A binder for this site had to reconcile two kinds of chemistry: acidic side chains, which are costly to strip of water, and neighbouring nonpolar and aromatic groups, which favor burial. The target was a HicB-like antitoxin domain-containing protein from unclassified Candidatus Peregrinibacteria, and the binder was an antibody Fv. Every structure and outcome described here was computed rather than measured.

Target sequence: MSAVMSFPNVAIELIPDLEQGGFTAHIPDIPAYGEGETEEEAIADLKVGLQAFIEENGMQAALDLINSPSQLREMNFGELVAHG

Starting design: VH: EVQLVESGGGLVQPDGSLRLSCAVSGYSFSSIRKMNWIRQTPGKGLEWVASVTSSGFTRYNPSVKGRITISRDGSKNTFYLQMNSLRAEDTAVYYCAKLGYIGFYLVLDVWGQGTLVTVSS VL: DIQLTQSPSSLSASVGDRVTITCRASKSISNNYLNTLNWYQQKPGRAPKLLIYAESKLASGVPSRFSGSGSGTHFTLTISSLQPEDFATYYCQQRDGFRFTFGQGTKVEIK

Numbering is sequential along each chain. Binder residues carry a VH or VL label, and all others belong to the target. Each round mutated the best design so far, called the parent sequence.

## Round 1

With Y to S at VH position 101 and Y to H at VL position 33, the binder was predicted to bind less readily. VH Y101 had hydrogen-bonded to the P31 backbone and lain against helical A52, F53 and E56, whereas serine held no lasting contact. VL H33 gave up P31 and only grazed I30. Either mutation could have contributed, and neither was kept.

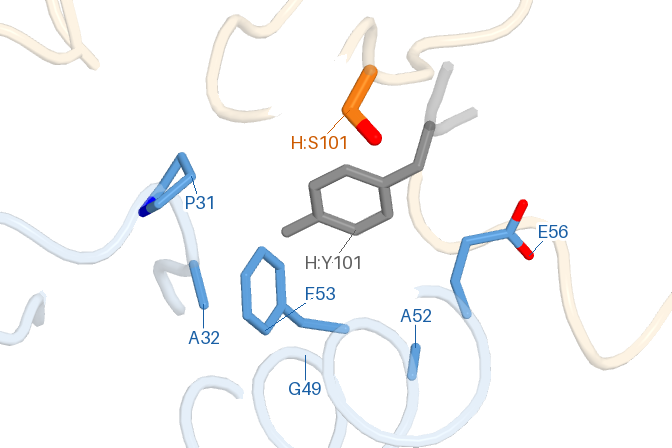
Y to S at VH position 101, with the old side chain gray, the new one orange, and target residues including P31 and F53 blue. In every panel, a dashed line is a polar contact in that particular model; the text follows the consensus of the predictions, so the two can differ.

## Round 2

Introduced at VH position 104, F to L compromised predicted affinity. The ring had spanned P31, F53, N57, A61 and L65. Leucine reached only F53 and N57, suggesting that it was too small for this largely nonpolar patch.

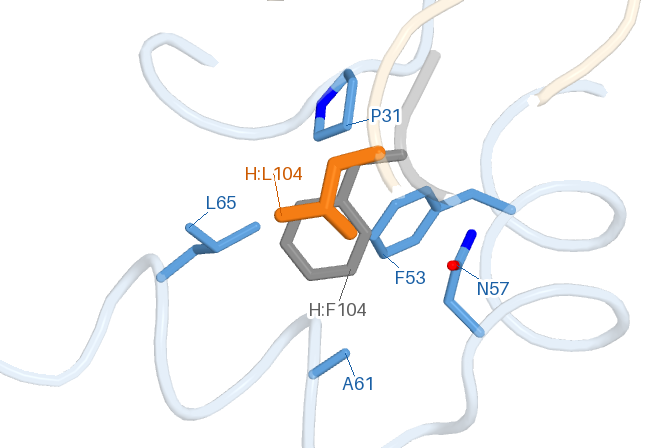
F to L at VH position 104, near target P31, F53 and L65.

## Round 3

R to L at VH position 33 with F to L at VH position 57 amounted to a neutral change in the prediction. VH L33 kept the packing on V48, G49 and A52 but lost arginine's salt bridge to D45 and its bond to the target Y33 backbone. VH L57 let go of E37. New hydrogen bonds, including one from VH S54 to D45, may have compensated. The parent sequence stayed.

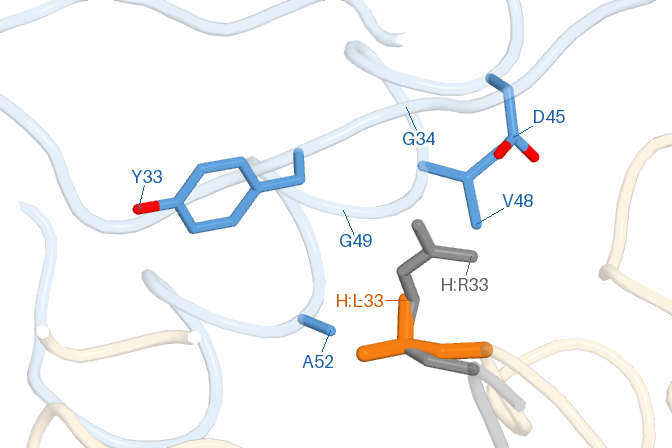
R to L at VH position 33, near target D45, V48 and A52.

## Round 4

Y to K at VH position 101 appeared to impair modelled binding. Lysine formed a salt bridge with E56 but surrendered the ring's packing and its bond to P31. One charge pair was apparently a poor exchange.

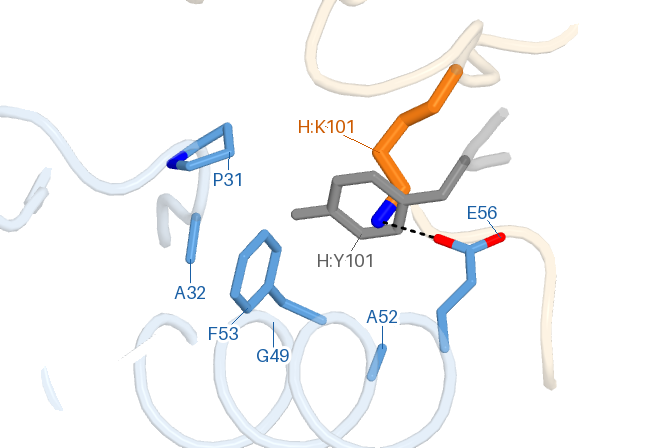
Y to K at VH position 101, beside target P31, F53 and E56.

## Round 5

For F to V at VH position 57 with Y to K at VH position 101, the predicted outlook was strongly negative. The complex could not be modelled reliably, so no contacts could explain the drop.

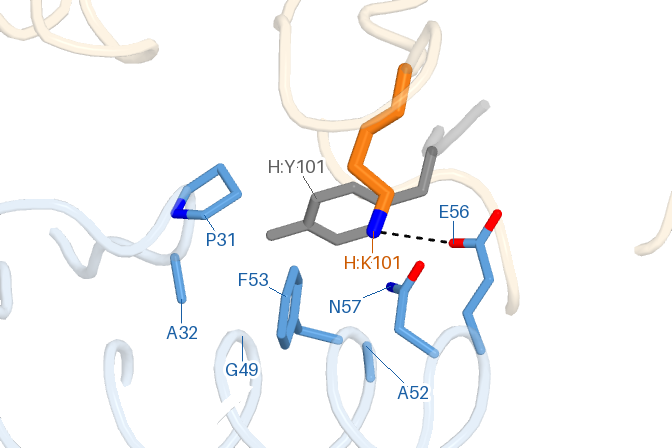
Y to K at VH position 101, with target P31, E56 and N57.

## Round 6

Carrying Y to S at VH position 101 alone, the binder was expected to bind less readily. The tyrosine's contacts vanished, VH G103 lost its backbone bond to N57, and VH F104 left A61. Both neighbours had also suffered in round 1, so the tyrosine probably helped seat the CDR-H3 loop.

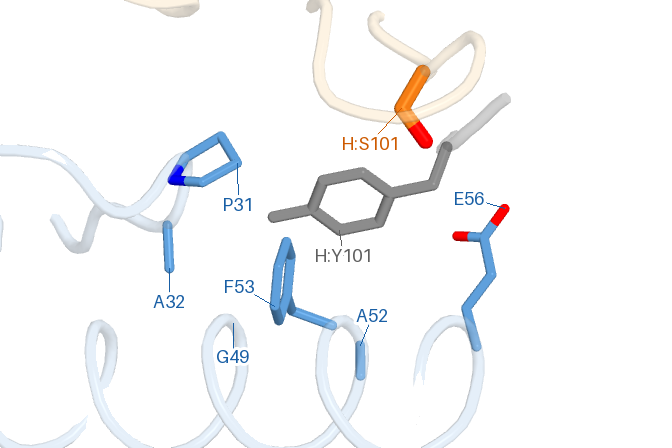
Y to S at VH position 101, near target A52, F53 and E56.

## Round 7

Placed at VH position 57, F to D weakened predicted affinity. Phenylalanine had covered E35, G36 and E37. Aspartate put a negative charge close to both glutamates, where repulsion was likely, and VH R59 switched its salt bridge from D17 to E37.

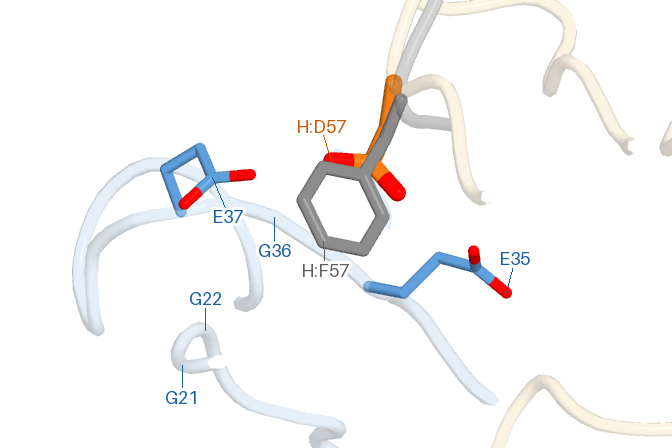
F to D at VH position 57, beside target E35, G36 and E37.

## Round 8

The computed verdict on F to I at VH position 104 was a setback. Of the ring's five partners, isoleucine retained only F53. As with leucine, hydrophobicity seemed insufficient without the breadth of a ring.

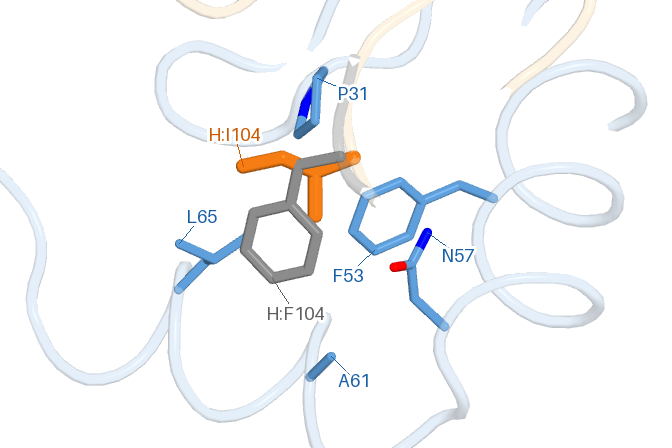
F to I at VH position 104, near target F53, A61 and L65.

## Round 9

F to R at VH position 57 appeared to impair predicted binding. Despite its complementary charge, arginine merely brushed E35, G36, E37 and E41, and VH R59 again traded D17 for E37. Nearby opposite charges apparently could not replace close packing.

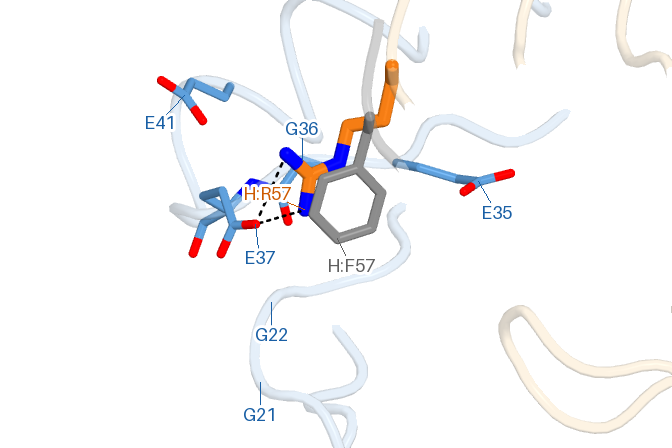
F to R at VH position 57, with target E35, E37 and E41.

## Round 10

For F to R at VL position 98, the computed outlook was neutral. Phenylalanine had rested on D17 and Q20. Arginine formed a salt bridge with D17 and hydrogen bonds to T24 and the I15 backbone, gains perhaps offset by the cost of shedding water. It was not retained.

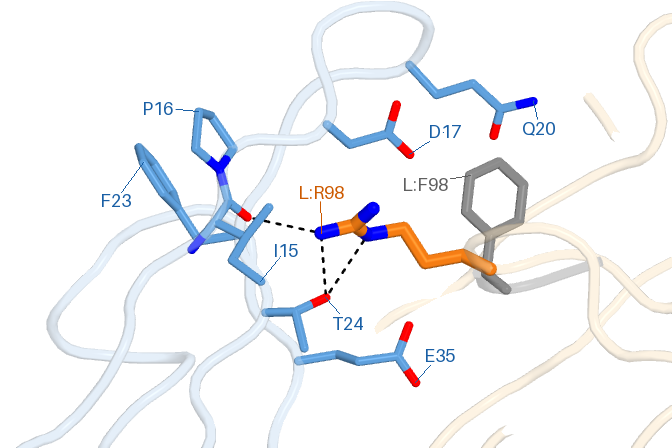
F to R at VL position 98, near target I15, D17 and T24.

## Round 11

With T to V at VH position 53, the binder was predicted to bind more readily. Replacing a hydroxyl with a methyl preserved packing on E35 and added D45, suggesting that a nonpolar group could fit well against acidic residues. VH K34 gained a hydrogen bond to target Y33 and the VH G103 backbone gained one to E56, although VH S55 lost its bond to D45. This became the parent sequence.

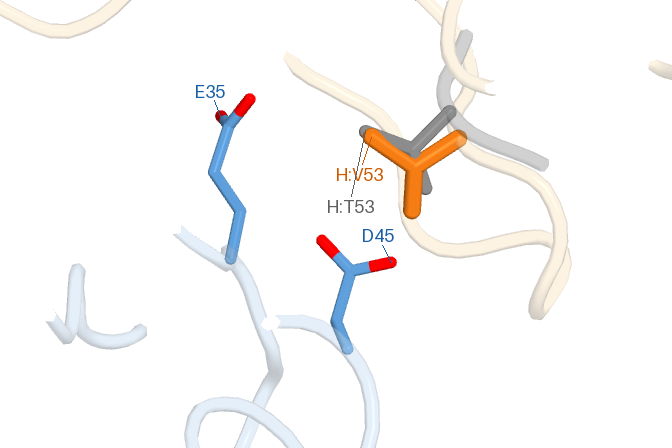
T to V at VH position 53, beside target E35 and D45.

## Round 12

Introduced together, R to F at VH position 33 and S to T at VH position 55 improved predicted affinity. VH F33 lay against G49 and A52, whose small size probably left room for a ring, and gave up arginine's polar links to D45 and target Y33. VH T55 lightly touched E35 and D45, where serine had made no stable contact. Neither could be credited alone, and both entered the parent sequence.

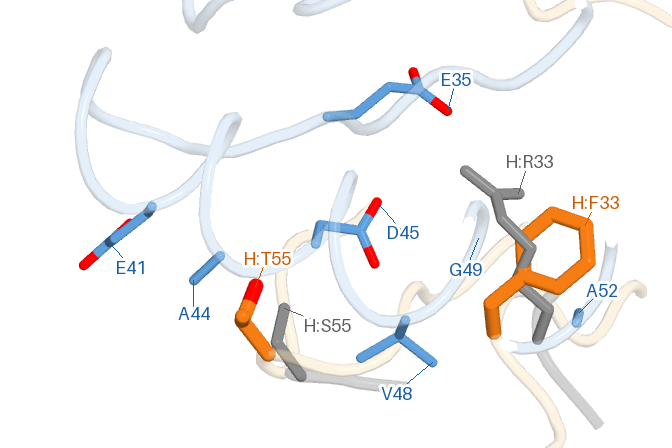
R to F at VH position 33 and S to T at VH position 55, near target D45, G49 and A52.

## Round 13

F to H at VH position 57 was, in sum, a predicted neutral change. Histidine preserved the packing on E35, G36 and E37 and added a hydrogen bond to E37. Either flat ring seemed to serve, and phenylalanine stayed.

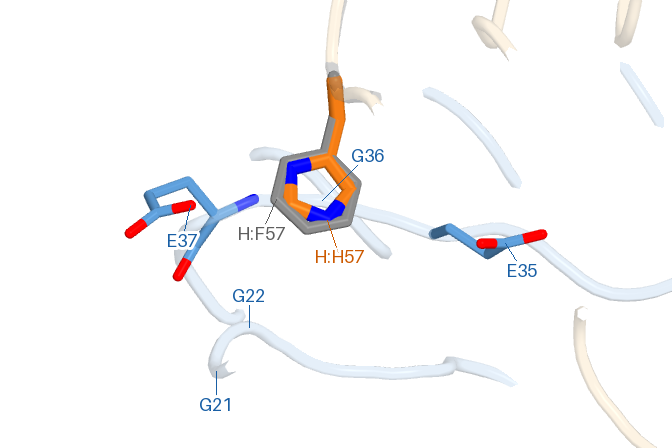
F to H at VH position 57, with target E35, G36 and E37.

## Round 14

I to W at VH position 102 appeared to leave modelled binding unchanged. Both side chains only skimmed E56, so the extra bulk found nothing new to hold and was not kept.

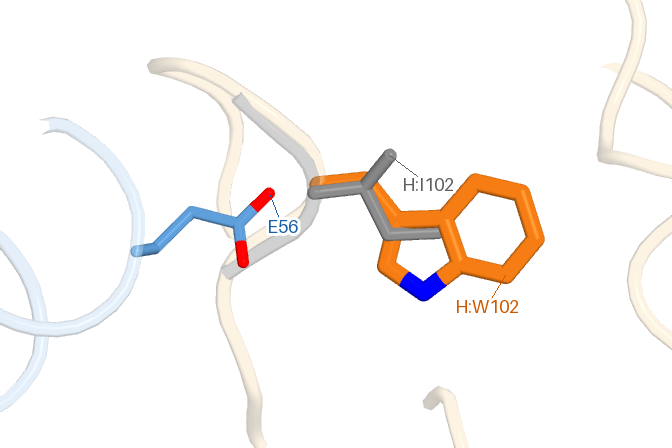
I to W at VH position 102, near target E56.

## Round 15

For Y to I at VH position 101 with L to G at VL position 34, the predicted outlook was negative. Isoleucine still met A52, F53 and E56 but lost both the hydrogen bond and the packing at P31. Glycine removed the contacts of VL L34 with target P31 and Y33. The two effects could not be separated.

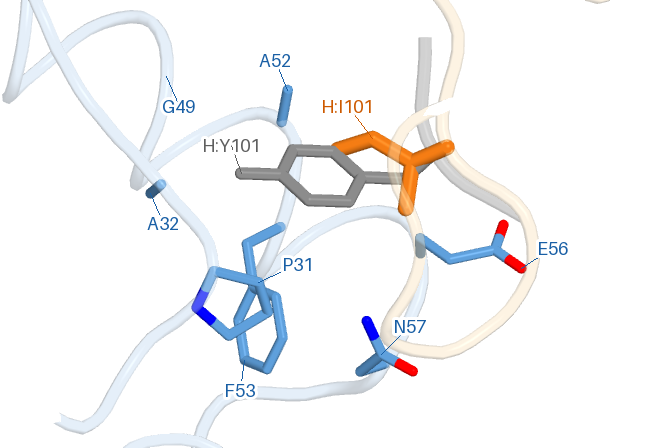
Y to I at VH position 101, beside target P31, A52 and F53.

## Round 16

With S to M at VH position 54 and Y to V at VH position 101, the binder was predicted to bind far less readily. Methionine kept contact with V48 but lost serine's hydrogen bond to D45, while valine held the helix but lost P31. Removing two bonding hydroxyls may have caused the drop, though neither mutation was tested alone.

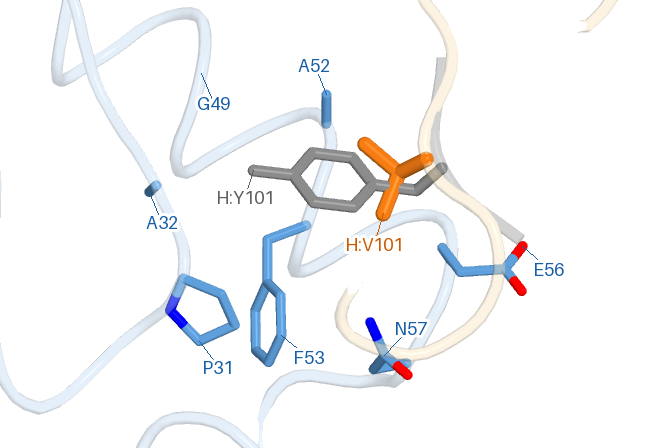
Y to V at VH position 101, near target P31, F53 and E56.

## Round 17

Introduced at VL position 97, G to M improved computed affinity. Glycine had made no persistent contact, whereas methionine's flexible, nonpolar side chain reached target T24, H26 and Y33, plausibly filling vacant space. VL L34 gained H26, and VL F98 exchanged Q20 for I15 and P16. The mutation joined the parent sequence.

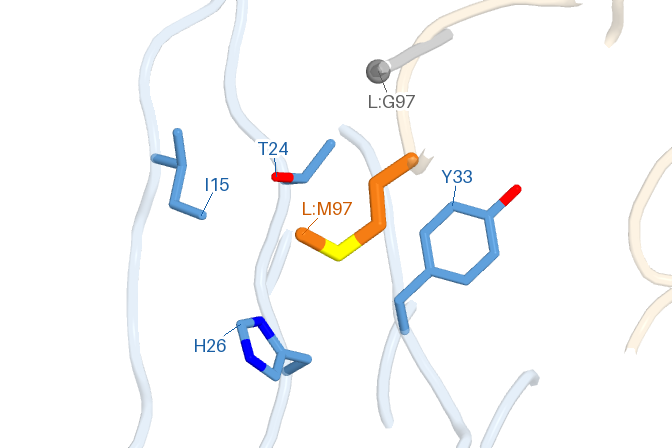
G to M at VL position 97, with the old binder overlaid on the new pose, near target T24, H26 and Y33.

## Round 18

S to D at VL position 56 with R to F at VL position 95 came out as a predicted neutral change. Neither residue at VL position 56 engaged the target steadily. VL F95 replaced a hydrogen bond to target Y33 with packing, apparently an even trade. The parent sequence stood.

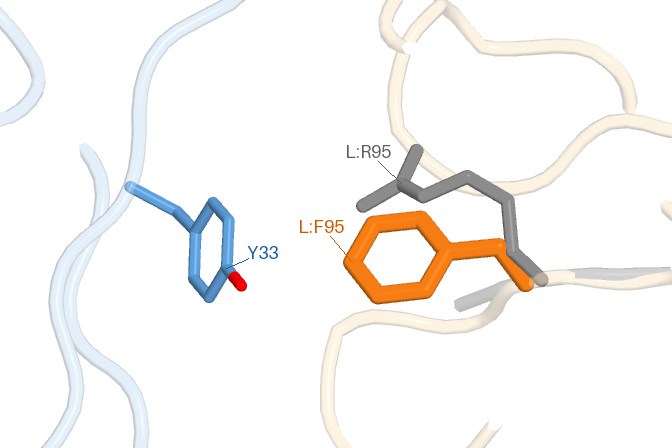
R to F at VL position 95, beside target Y33.

## The final design

The best design came from round 17 and carried VH F33, VH V53, VH T55 and VL M97. Its interface was modelled with confidence, and its predicted binding was far better than at the start.

Final sequence: VH: EVQLVESGGGLVQPDGSLRLSCAVSGYSFSSIFKMNWIRQTPGKGLEWVASVVSTGFTRYNPSVKGRITISRDGSKNTFYLQMNSLRAEDTAVYYCAKLGYIGFYLVLDVWGQGTLVTVSS VL: DIQLTQSPSSLSASVGDRVTITCRASKSISNNYLNTLNWYQQKPGRAPKLLIYAESKLASGVPSRFSGSGSGTHFTLTISSLQPEDFATYYCQQRDMFRFTFGQGTKVEIK

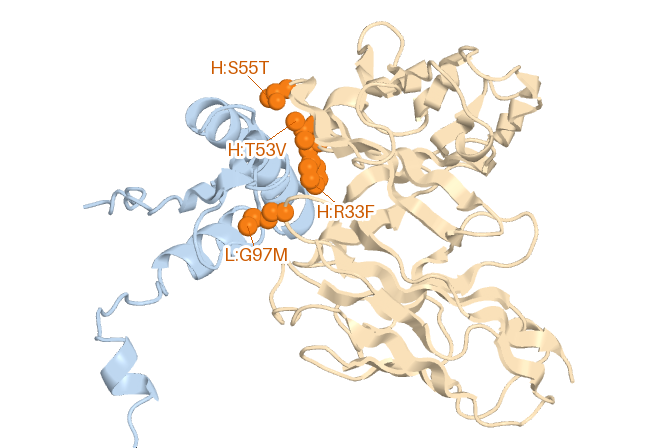
The final complex, with the target pale blue, the binder pale orange, and side chains that differ from the start as orange spheres.

## What this target wants

The predictions favored two aromatic anchors in CDR-H3: VH Y101, with its ring on the helix and its hydroxyl suited to the P31 backbone, and VH F104 across the patch around F53. Every design that replaced either fared worse. They also favored nonpolar packing from VH V53 and VL M97, and VH F33 in combination with VH T55.

At the acidic surface, the best model kept salt bridges from VH K34, VH R59 and VL R99 to E35 or D17, plus the hydrogen bond from VH S54 to D45. Adding positive charge brought no predicted gain where it was tried. VH position 57 did best with an uncharged side chain lying over E35 and G36. The predictions thus favored filling unused space with close packing, while avoiding acid beside acid and any trade of an anchoring ring for a charge.